The target is ribosomal-protein-alanine N-acetyltransferase from Paracoccaceae: MIAKALTETHALAFNDARPWSEQEFEELLKQNRVTLIGDAQSFILARQVADEIEILTLATHPSLHRQGYSTKNLENLVTQARENDASTIFLEVAADNRPAIALYDKAGFAQIATRPAYYARTHGAPVDALILQKKLDPA

The starting binder is a nanobody: EVQLVESGGGLVQTGDSLRLSCAASGSDFSGYDMAWFRQAPGKQRELVARVFSGGSTDYADFAKVRFTISRDTAKQTVYLQMSSLRPEDTAVYYCAVSRFKDYYWGQGTQVTVSS

Backbone model:
Amino acid sequence: MIAKALTETHALAFNDARPWSEQEFEELLKQNRVTLIGDAQSFILARQVADEIEILTLATHPSLHRQGYSTKNLENLVTQARENDASTIFLEVAADNRPAIALYDKAGFAQIATRPAYYARTHGAPVDALILQKKLDPA
Amino acid sequence: EVQLVESGGGLVQTGDSLRLSCAASGSDFSGYDMAWFRQAPGKQRELVARVFSGGSTDYADFAKVRFTISRDTAKQTVYLQMSSLRPEDTAVYYCAVSRFKDYYWGQGTQVTVSS
């Protein structure tokens, strides 16, 4: 049920490589270390392993863009990360995804690495993936 | 099927160096990130270092100066060169490989640093 709704939002909000399938959301949501922040129309799917949290995806339904939902979800993730004693949050984002990069920059993420030519593009050169990281204060 | 085998741990003295190795088998891991974590008694498991697919690296603050991560993609092996070891580095060291929803751990290798 929830995986289908997440899939629909992800497909409409897709900006990086490809939409994820319902099965992919189902498999991730079964993992104890995976957390959903927000709801089916605006969400972050995050995974904590040891002292690190990875944002696996962030999606907001296009009808809800520019209303602060993604920012709020990031703030909630940071709060939860501190409560769970995470030291860092990191993610990867396509270098041509300017709105997402701006969102993460404002949220205090910094680039720590690049995967060269990671995302294929049908009509152009491949695009780098940027690895962005936010370090958290000790709890 | 998937196997991660760590080696190179042991008992050493303060100031010594060690090189840990972790060989991954059972799949093609060329597109995976490879990492070392450690867990001291009574502590949370923590990242030591990661090498991303594509070659970039990331280090925990405690490791930036004294430790170097590297990988041999053809051998599917990740290494951790540890220098100037201190008693505080005593822990079980685990390798990990990850990509998207896949996350695999090794069994761990003990490193003990005596005074």

The site spans target strand and loop residues Arg47 to Glu52, a strand surface including Ile112 to Arg115, Ile131 and Gln133, and a helix bearing Glu24 and Leu28. The nanobody meets these mainly with its framework, CDR2 and CDR3, respectively. All substitutions are in the binder, and numbering is sequential along each chain, not by an antibody scheme. All structures and outcomes here come from computation, not experiment.

## Design 1

What happens when the starting binder takes Ser56 to Thr in CDR2 and Phe100 to Ser in CDR3?

Predicted affinity is higher, and this design becomes the reference, the best so far, on which later substitutions build. Thr56 still rests on target Ala113 but loses serine's hydrogen bond to the Thr114 backbone. Ser100 gives up packing against target Trp20, Glu24 and Leu28 while keeping a backbone hydrogen bond to Arg47.

Binder Tyr103 leaves target Arg33, and binder Lys101 gains its own backbone bond to target Arg47. That bond may offset the losses, but neither substitution can be credited alone.

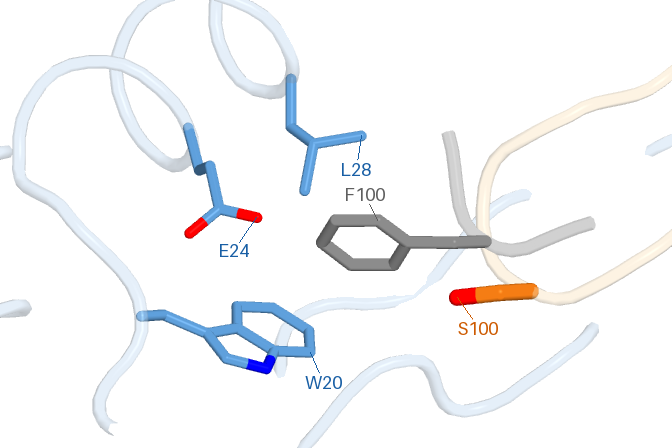
Phe100 to Ser, with the old side chain gray, the new one orange, and target Trp20, Glu24 and Leu28 blue. Throughout, dashed lines are the polar contacts of just the one model drawn; the text follows the consensus of the predictions, so the two can differ.

## Design 2

How does Phe52 to Ile in CDR2 fare?

It is predicted to be severely damaging. The reference's ring lies against target Ile112, Ala113 and Ile131, whereas the variant cannot be placed reliably. Isoleucine is also hydrophobic, so the ring's size and flat shape probably matter.

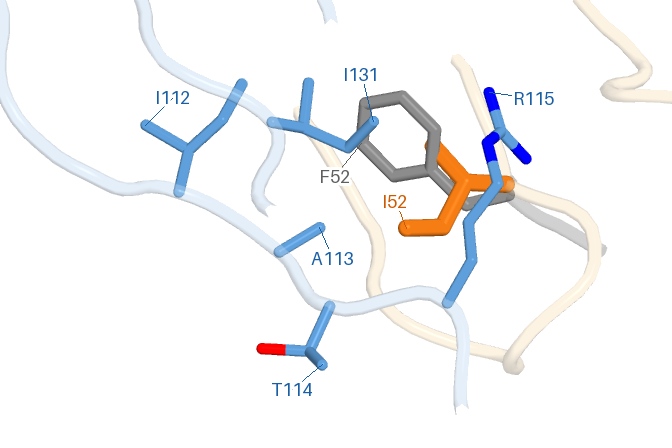
Phe52 to Ile, overlaid on the reference pose near target Ile112, Ala113 and Ile131.

## Design 3

What does Lys101 to Arg in CDR3 do?

The modelled interaction gets stronger, and Arg101 joins the reference. Both residues form a salt bridge with target Glu24, touch Leu28, bond to Arg47 through the backbone and sit near the like-charged Arg18. Elsewhere, binder Asp33 is no longer close to the negative target Glu92, but the local contacts do not explain the gain.

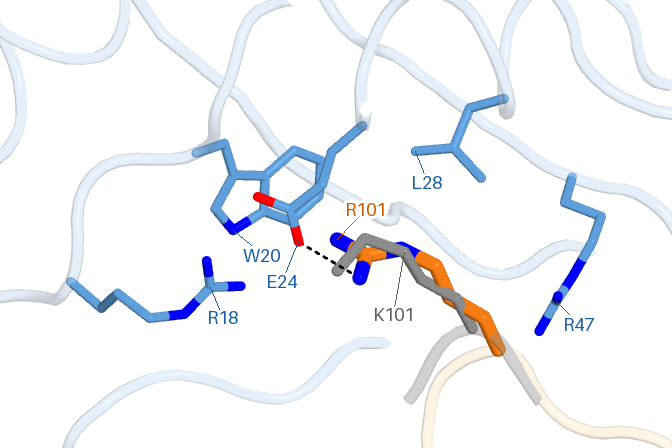
Lys101 to Arg among target Arg18, Trp20, Glu24, Leu28 and Arg47.

## Design 4

What is the effect of Thr56 to Glu?

The predicted effect is strongly negative. Thr56 packs against target Ala113, and the variant has no dependable pose to compare. One possibility is that a new negative charge sits poorly beside binder Asp58.

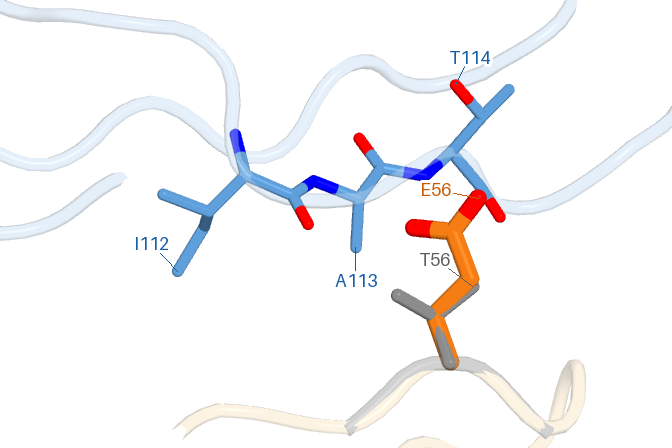
Thr56 to Glu, overlaid on the reference pose beside target Ile112, Ala113 and Thr114.

## Design 5

What follows from pairing Asp58 to Asn in CDR2 with Ser100 to Phe?

The pair is predicted to be tolerated, with little change, and the reference stays. Asn58 preserves aspartate's packing on target Ile112 and hydrogen bond to Gln133, so these contacts need no charge. Phe100 keeps the backbone bond to target Arg47 and reaches Trp20, while binder Arg101 adds packing on target Glu24. The extra contact brings no evident net benefit.

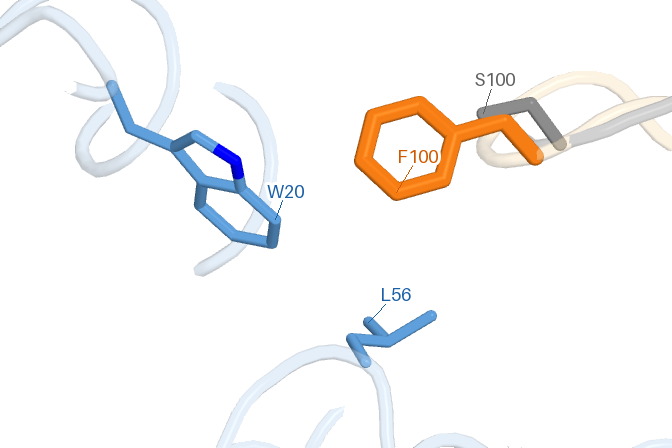
Ser100 to Phe with target Trp20 and Leu56.

## Design 6

How does the model respond to Arg50 to Asn in CDR2?

Predicted affinity is far lower, and no convincing complex emerges. Arg50 forms a salt bridge with target Glu52, which the short, neutral asparagine presumably cannot replace.

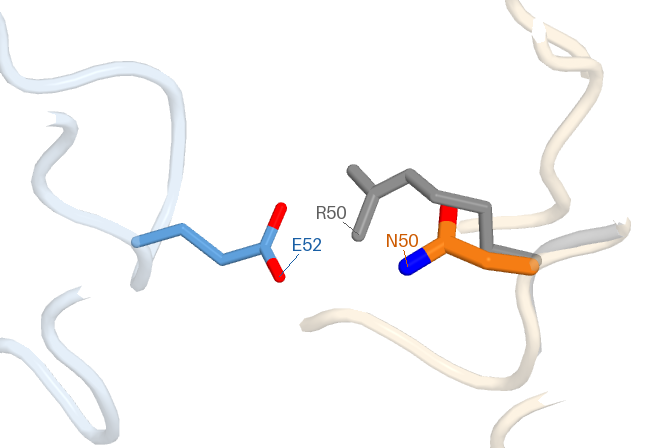
Arg50 to Asn, overlaid on the reference pose opposite target Glu52.

## Design 7

What comes of combining Thr56 to Phe, Asp58 to Leu and Arg101 to Lys?

This design is much less likely to bind, by the model. Phe56 touches target Thr114 as well as Ala113. Leu58 stays on target Ile112, but its nonpolar side chain cannot hydrogen-bond to Gln133. Lys101 retains the salt bridge to target Glu24 and adds contact with Trp20.

Binder Gln44, Glu46 and Phe52 also lose packing on target Ala50, Asp51 and Ile112, respectively, and binder Asp33 again approaches target Glu92. Any of these losses may contribute.

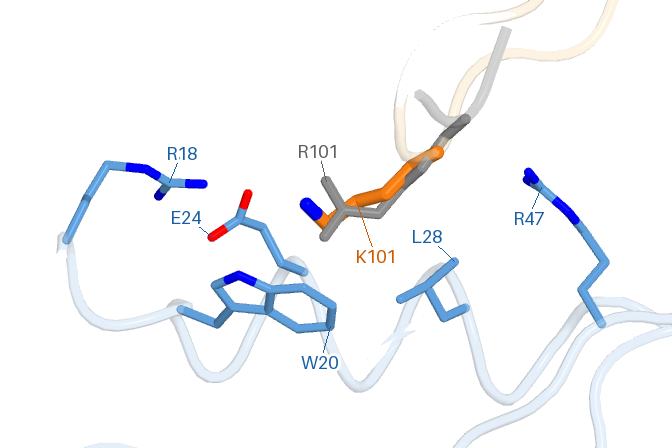
Arg101 to Lys among target Arg18, Trp20, Glu24, Leu28 and Arg47.

## Design 8

How do Thr56 to Glu, Asp58 to Asn and, in CDR3, Asp102 to Glu act together?

They are predicted to be advantageous, and all three enter the reference. Glu56 keeps the contact with target Ala113 and adds a hydrogen bond to the Thr114 backbone. Asn58 holds target Ile112 and Gln133 as aspartate does. Binder position 102 has no lasting target contact with either side chain.

Glu56 alone is damaging in design 4, so its context matters. Removing the nearby charge at 58 may let it settle, although a contribution from Glu102 cannot be excluded.

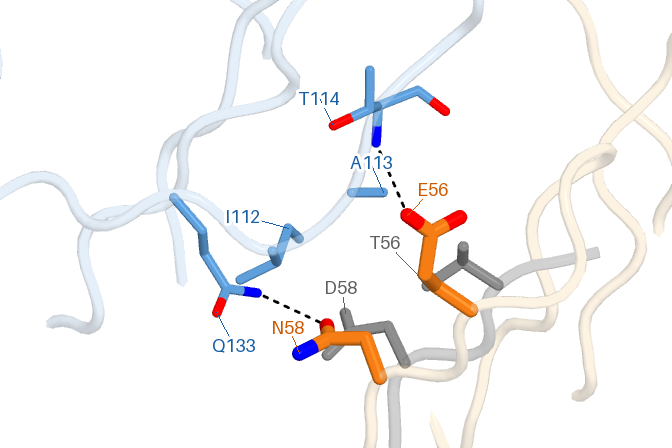
Asp58 to Asn and Thr56 to Glu against target Ile112, Ala113, Thr114 and Gln133.

## Design 9

What happens with Arg50 to His?

The modelled interaction gets much weaker. His50 touches and hydrogen-bonds to target Glu52, but the salt bridge is gone, as are the hydrogen bonds from binder Gln44 to target Gln48 and binder Asn58 to target Gln133. Histidine is mostly neutral, so this result and design 6 suggest that the position needs arginine's charge and reach.

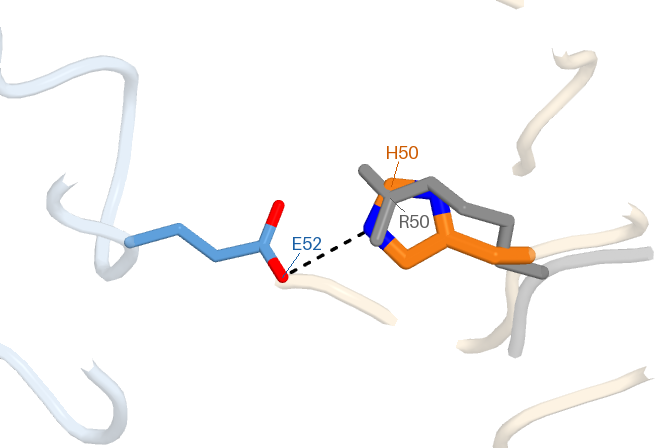
Arg50 to His opposite target Glu52.

## Design 10

Where do Phe52 to Leu, Glu56 to Leu and Asn58 to Tyr take the design?

Predicted affinity is far lower. Leu52 keeps only target Ile131 of the ring's partners. Leu56 and Tyr58 still lie on target Ala113 and Ile112, but the hydrogen bonds to Thr114 and Gln133 disappear. Poorer packing and lost polar contacts could both be responsible.

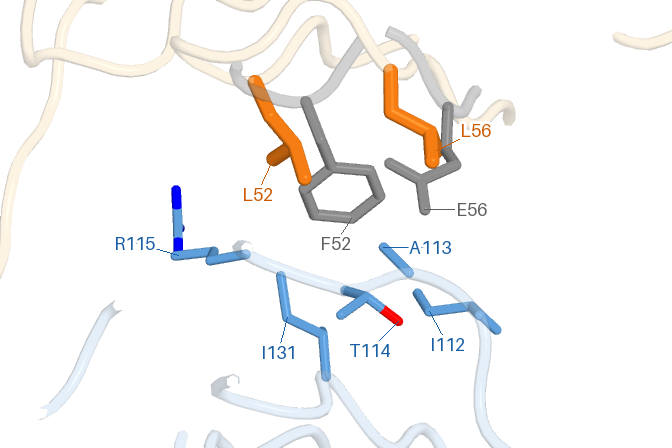
Phe52 to Leu and Glu56 to Leu beside target Ile112 through Arg115 and Ile131.

## Design 11

What does Phe52 to Leu do alone?

The predicted effect is strongly negative. Leu52 loses target Ile112 and only grazes Ala113 and Ile131. Binder Asn58 also slips off target Ile112, and moving binder Arg101 away from target Arg18 does not compensate. Leucine seems too small for this patch and could account for much of the loss in design 10.

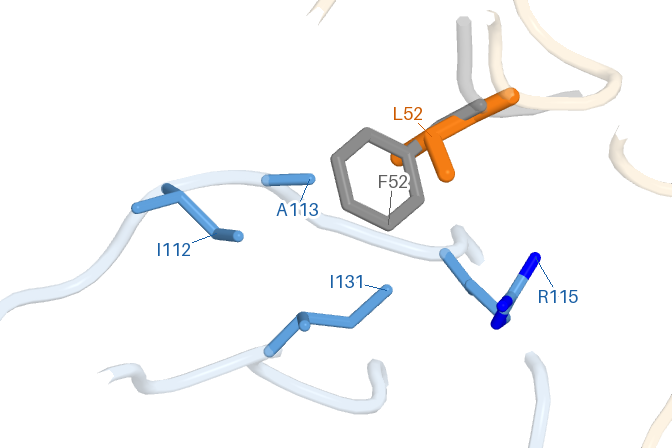
Phe52 to Leu with target Ile112, Ala113, Arg115 and Ile131.

## Design 12

How does Phe52 to Gly compare with the reference?

By the model, it is far less likely to bind, and its placement is uncertain. Glycine has no side chain to cover target Ile112, Ala113 and Ile131, and its flexibility may also loosen CDR2.

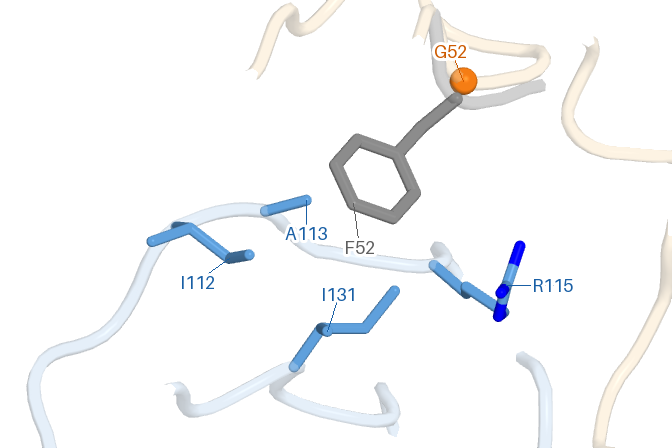
Phe52 to Gly, overlaid on the reference pose near target Ile112, Ala113, Arg115 and Ile131.

## Design 13

What results from Ser53 to Tyr with Asn58 to Asp, both in CDR2?

The pair is predicted to be very damaging and yields no trustworthy pose. In the reference, Ser53 just brushes target Arg115, while Asn58 contacts target Ile112 and Gln133. Asp58 recreates the acidic pairing with binder Glu56 seen in design 4, a plausible cause, though tyrosine's part cannot be separated.

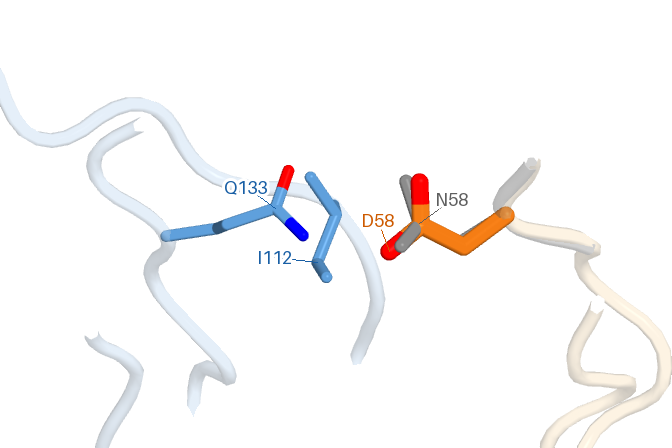
Asn58 to Asp, overlaid on the reference pose beside target Ile112 and Gln133.

## Design 14

What if Asp33 to Val in CDR1 accompanies Ser53 to Gly?

The modelled interaction gets much weaker. Asp33's salt bridge with target Arg115 gives way to a glancing contact from valine, and Gly53 loses serine's faint touch on the same residue. Binder Gln44 also loses its bond to target Gln48. The missing charge pair is the likeliest cause, but it is not isolated.

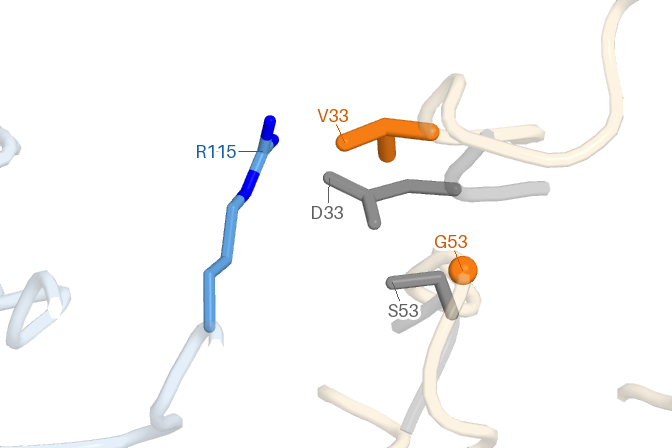
Asp33 to Val and Ser53 to Gly around target Arg115.

## Design 15

How do Glu56 to Phe and Asn58 to Gln fare?

Predicted affinity is lower. Phe56 lies against target Ala113 and Thr114 without glutamate's hydrogen bond to the backbone. Gln58 keeps target Ile112 but misses the bond to Gln133, perhaps because its extra carbon misplaces the amide.

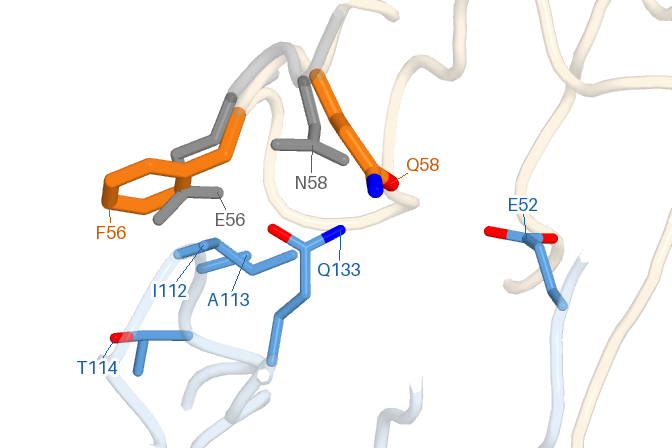
Glu56 to Phe and Asn58 to Gln with target Glu52, Ile112, Ala113, Thr114 and Gln133.

## Design 16

What is the outcome of Ser53 to Trp, Glu56 to Ile and Arg101 to Trp?

The predicted effect is negative. Trp53 packs against target Arg115 more fully than serine, while Ile56 keeps target Ala113 but loses the Thr114 bond. Trp101 retains target Trp20, Leu28 and Arg47, adds Leu56 and removes the like charge near Arg18, but forfeits the Glu24 salt bridge. The added packing apparently does not repay the lost polar contacts.

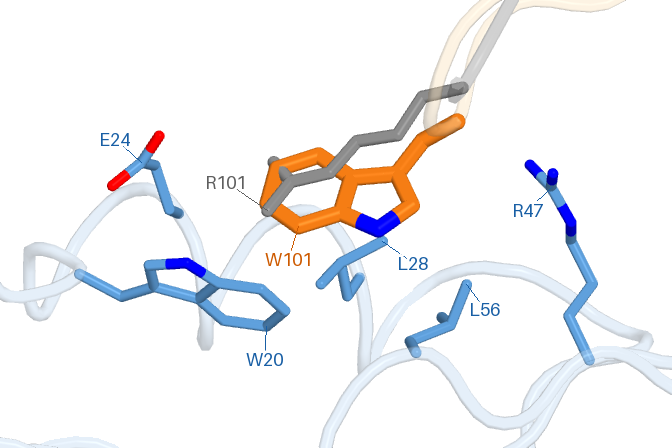
Arg101 to Trp among target Trp20, Glu24, Leu28, Arg47 and Leu56.

## What the target wants

The best overall is design 8: EVQLVESGGGLVQTGDSLRLSCAASGSDFSGYDMAWFRQAPGKQRELVARVFSGGETNYADFAKVRFTISRDTAKQTVYLQMSSLRPEDTAVYYCAVSRSREYYWGQGTQVTVSS

It carries Ser56 to Glu, Asp58 to Asn, Phe100 to Ser, Lys101 to Arg and Asp102 to Glu, and its predicted affinity is far higher than the starting binder's. Its confidently modelled interface retains framework contacts from binder Phe37, Gln44 through Leu47, and Trp105 around target Val49 through Glu52, and a salt bridge from binder Asp61 to target Lys135.

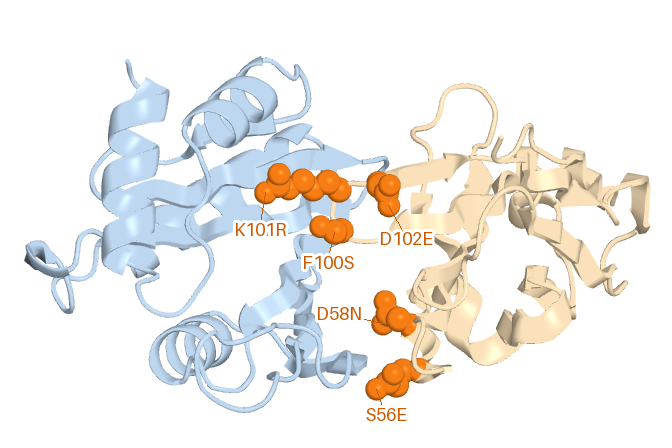
The whole final complex, with the target pale blue, the binder pale orange and side chains that differ from the start as orange spheres.

The predictions favor a binder with an aromatic Phe52 over target Ile112, Ala113 and Ile131, a positive Arg50 opposite target Glu52 and, on less direct evidence, a negative Asp33 opposite target Arg115. They prefer arginine at binder position 101, beside target Glu24, while position 100 can be small because it bonds through its backbone. They also favor binder Glu56 together with a neutral Asn58, hydrogen-bonded to target Thr114 and Gln133. They disfavor shrinking Phe52, breaking the salt bridges, placing acids at both 56 and 58, and trading hydrogen bonds for hydrophobic bulk.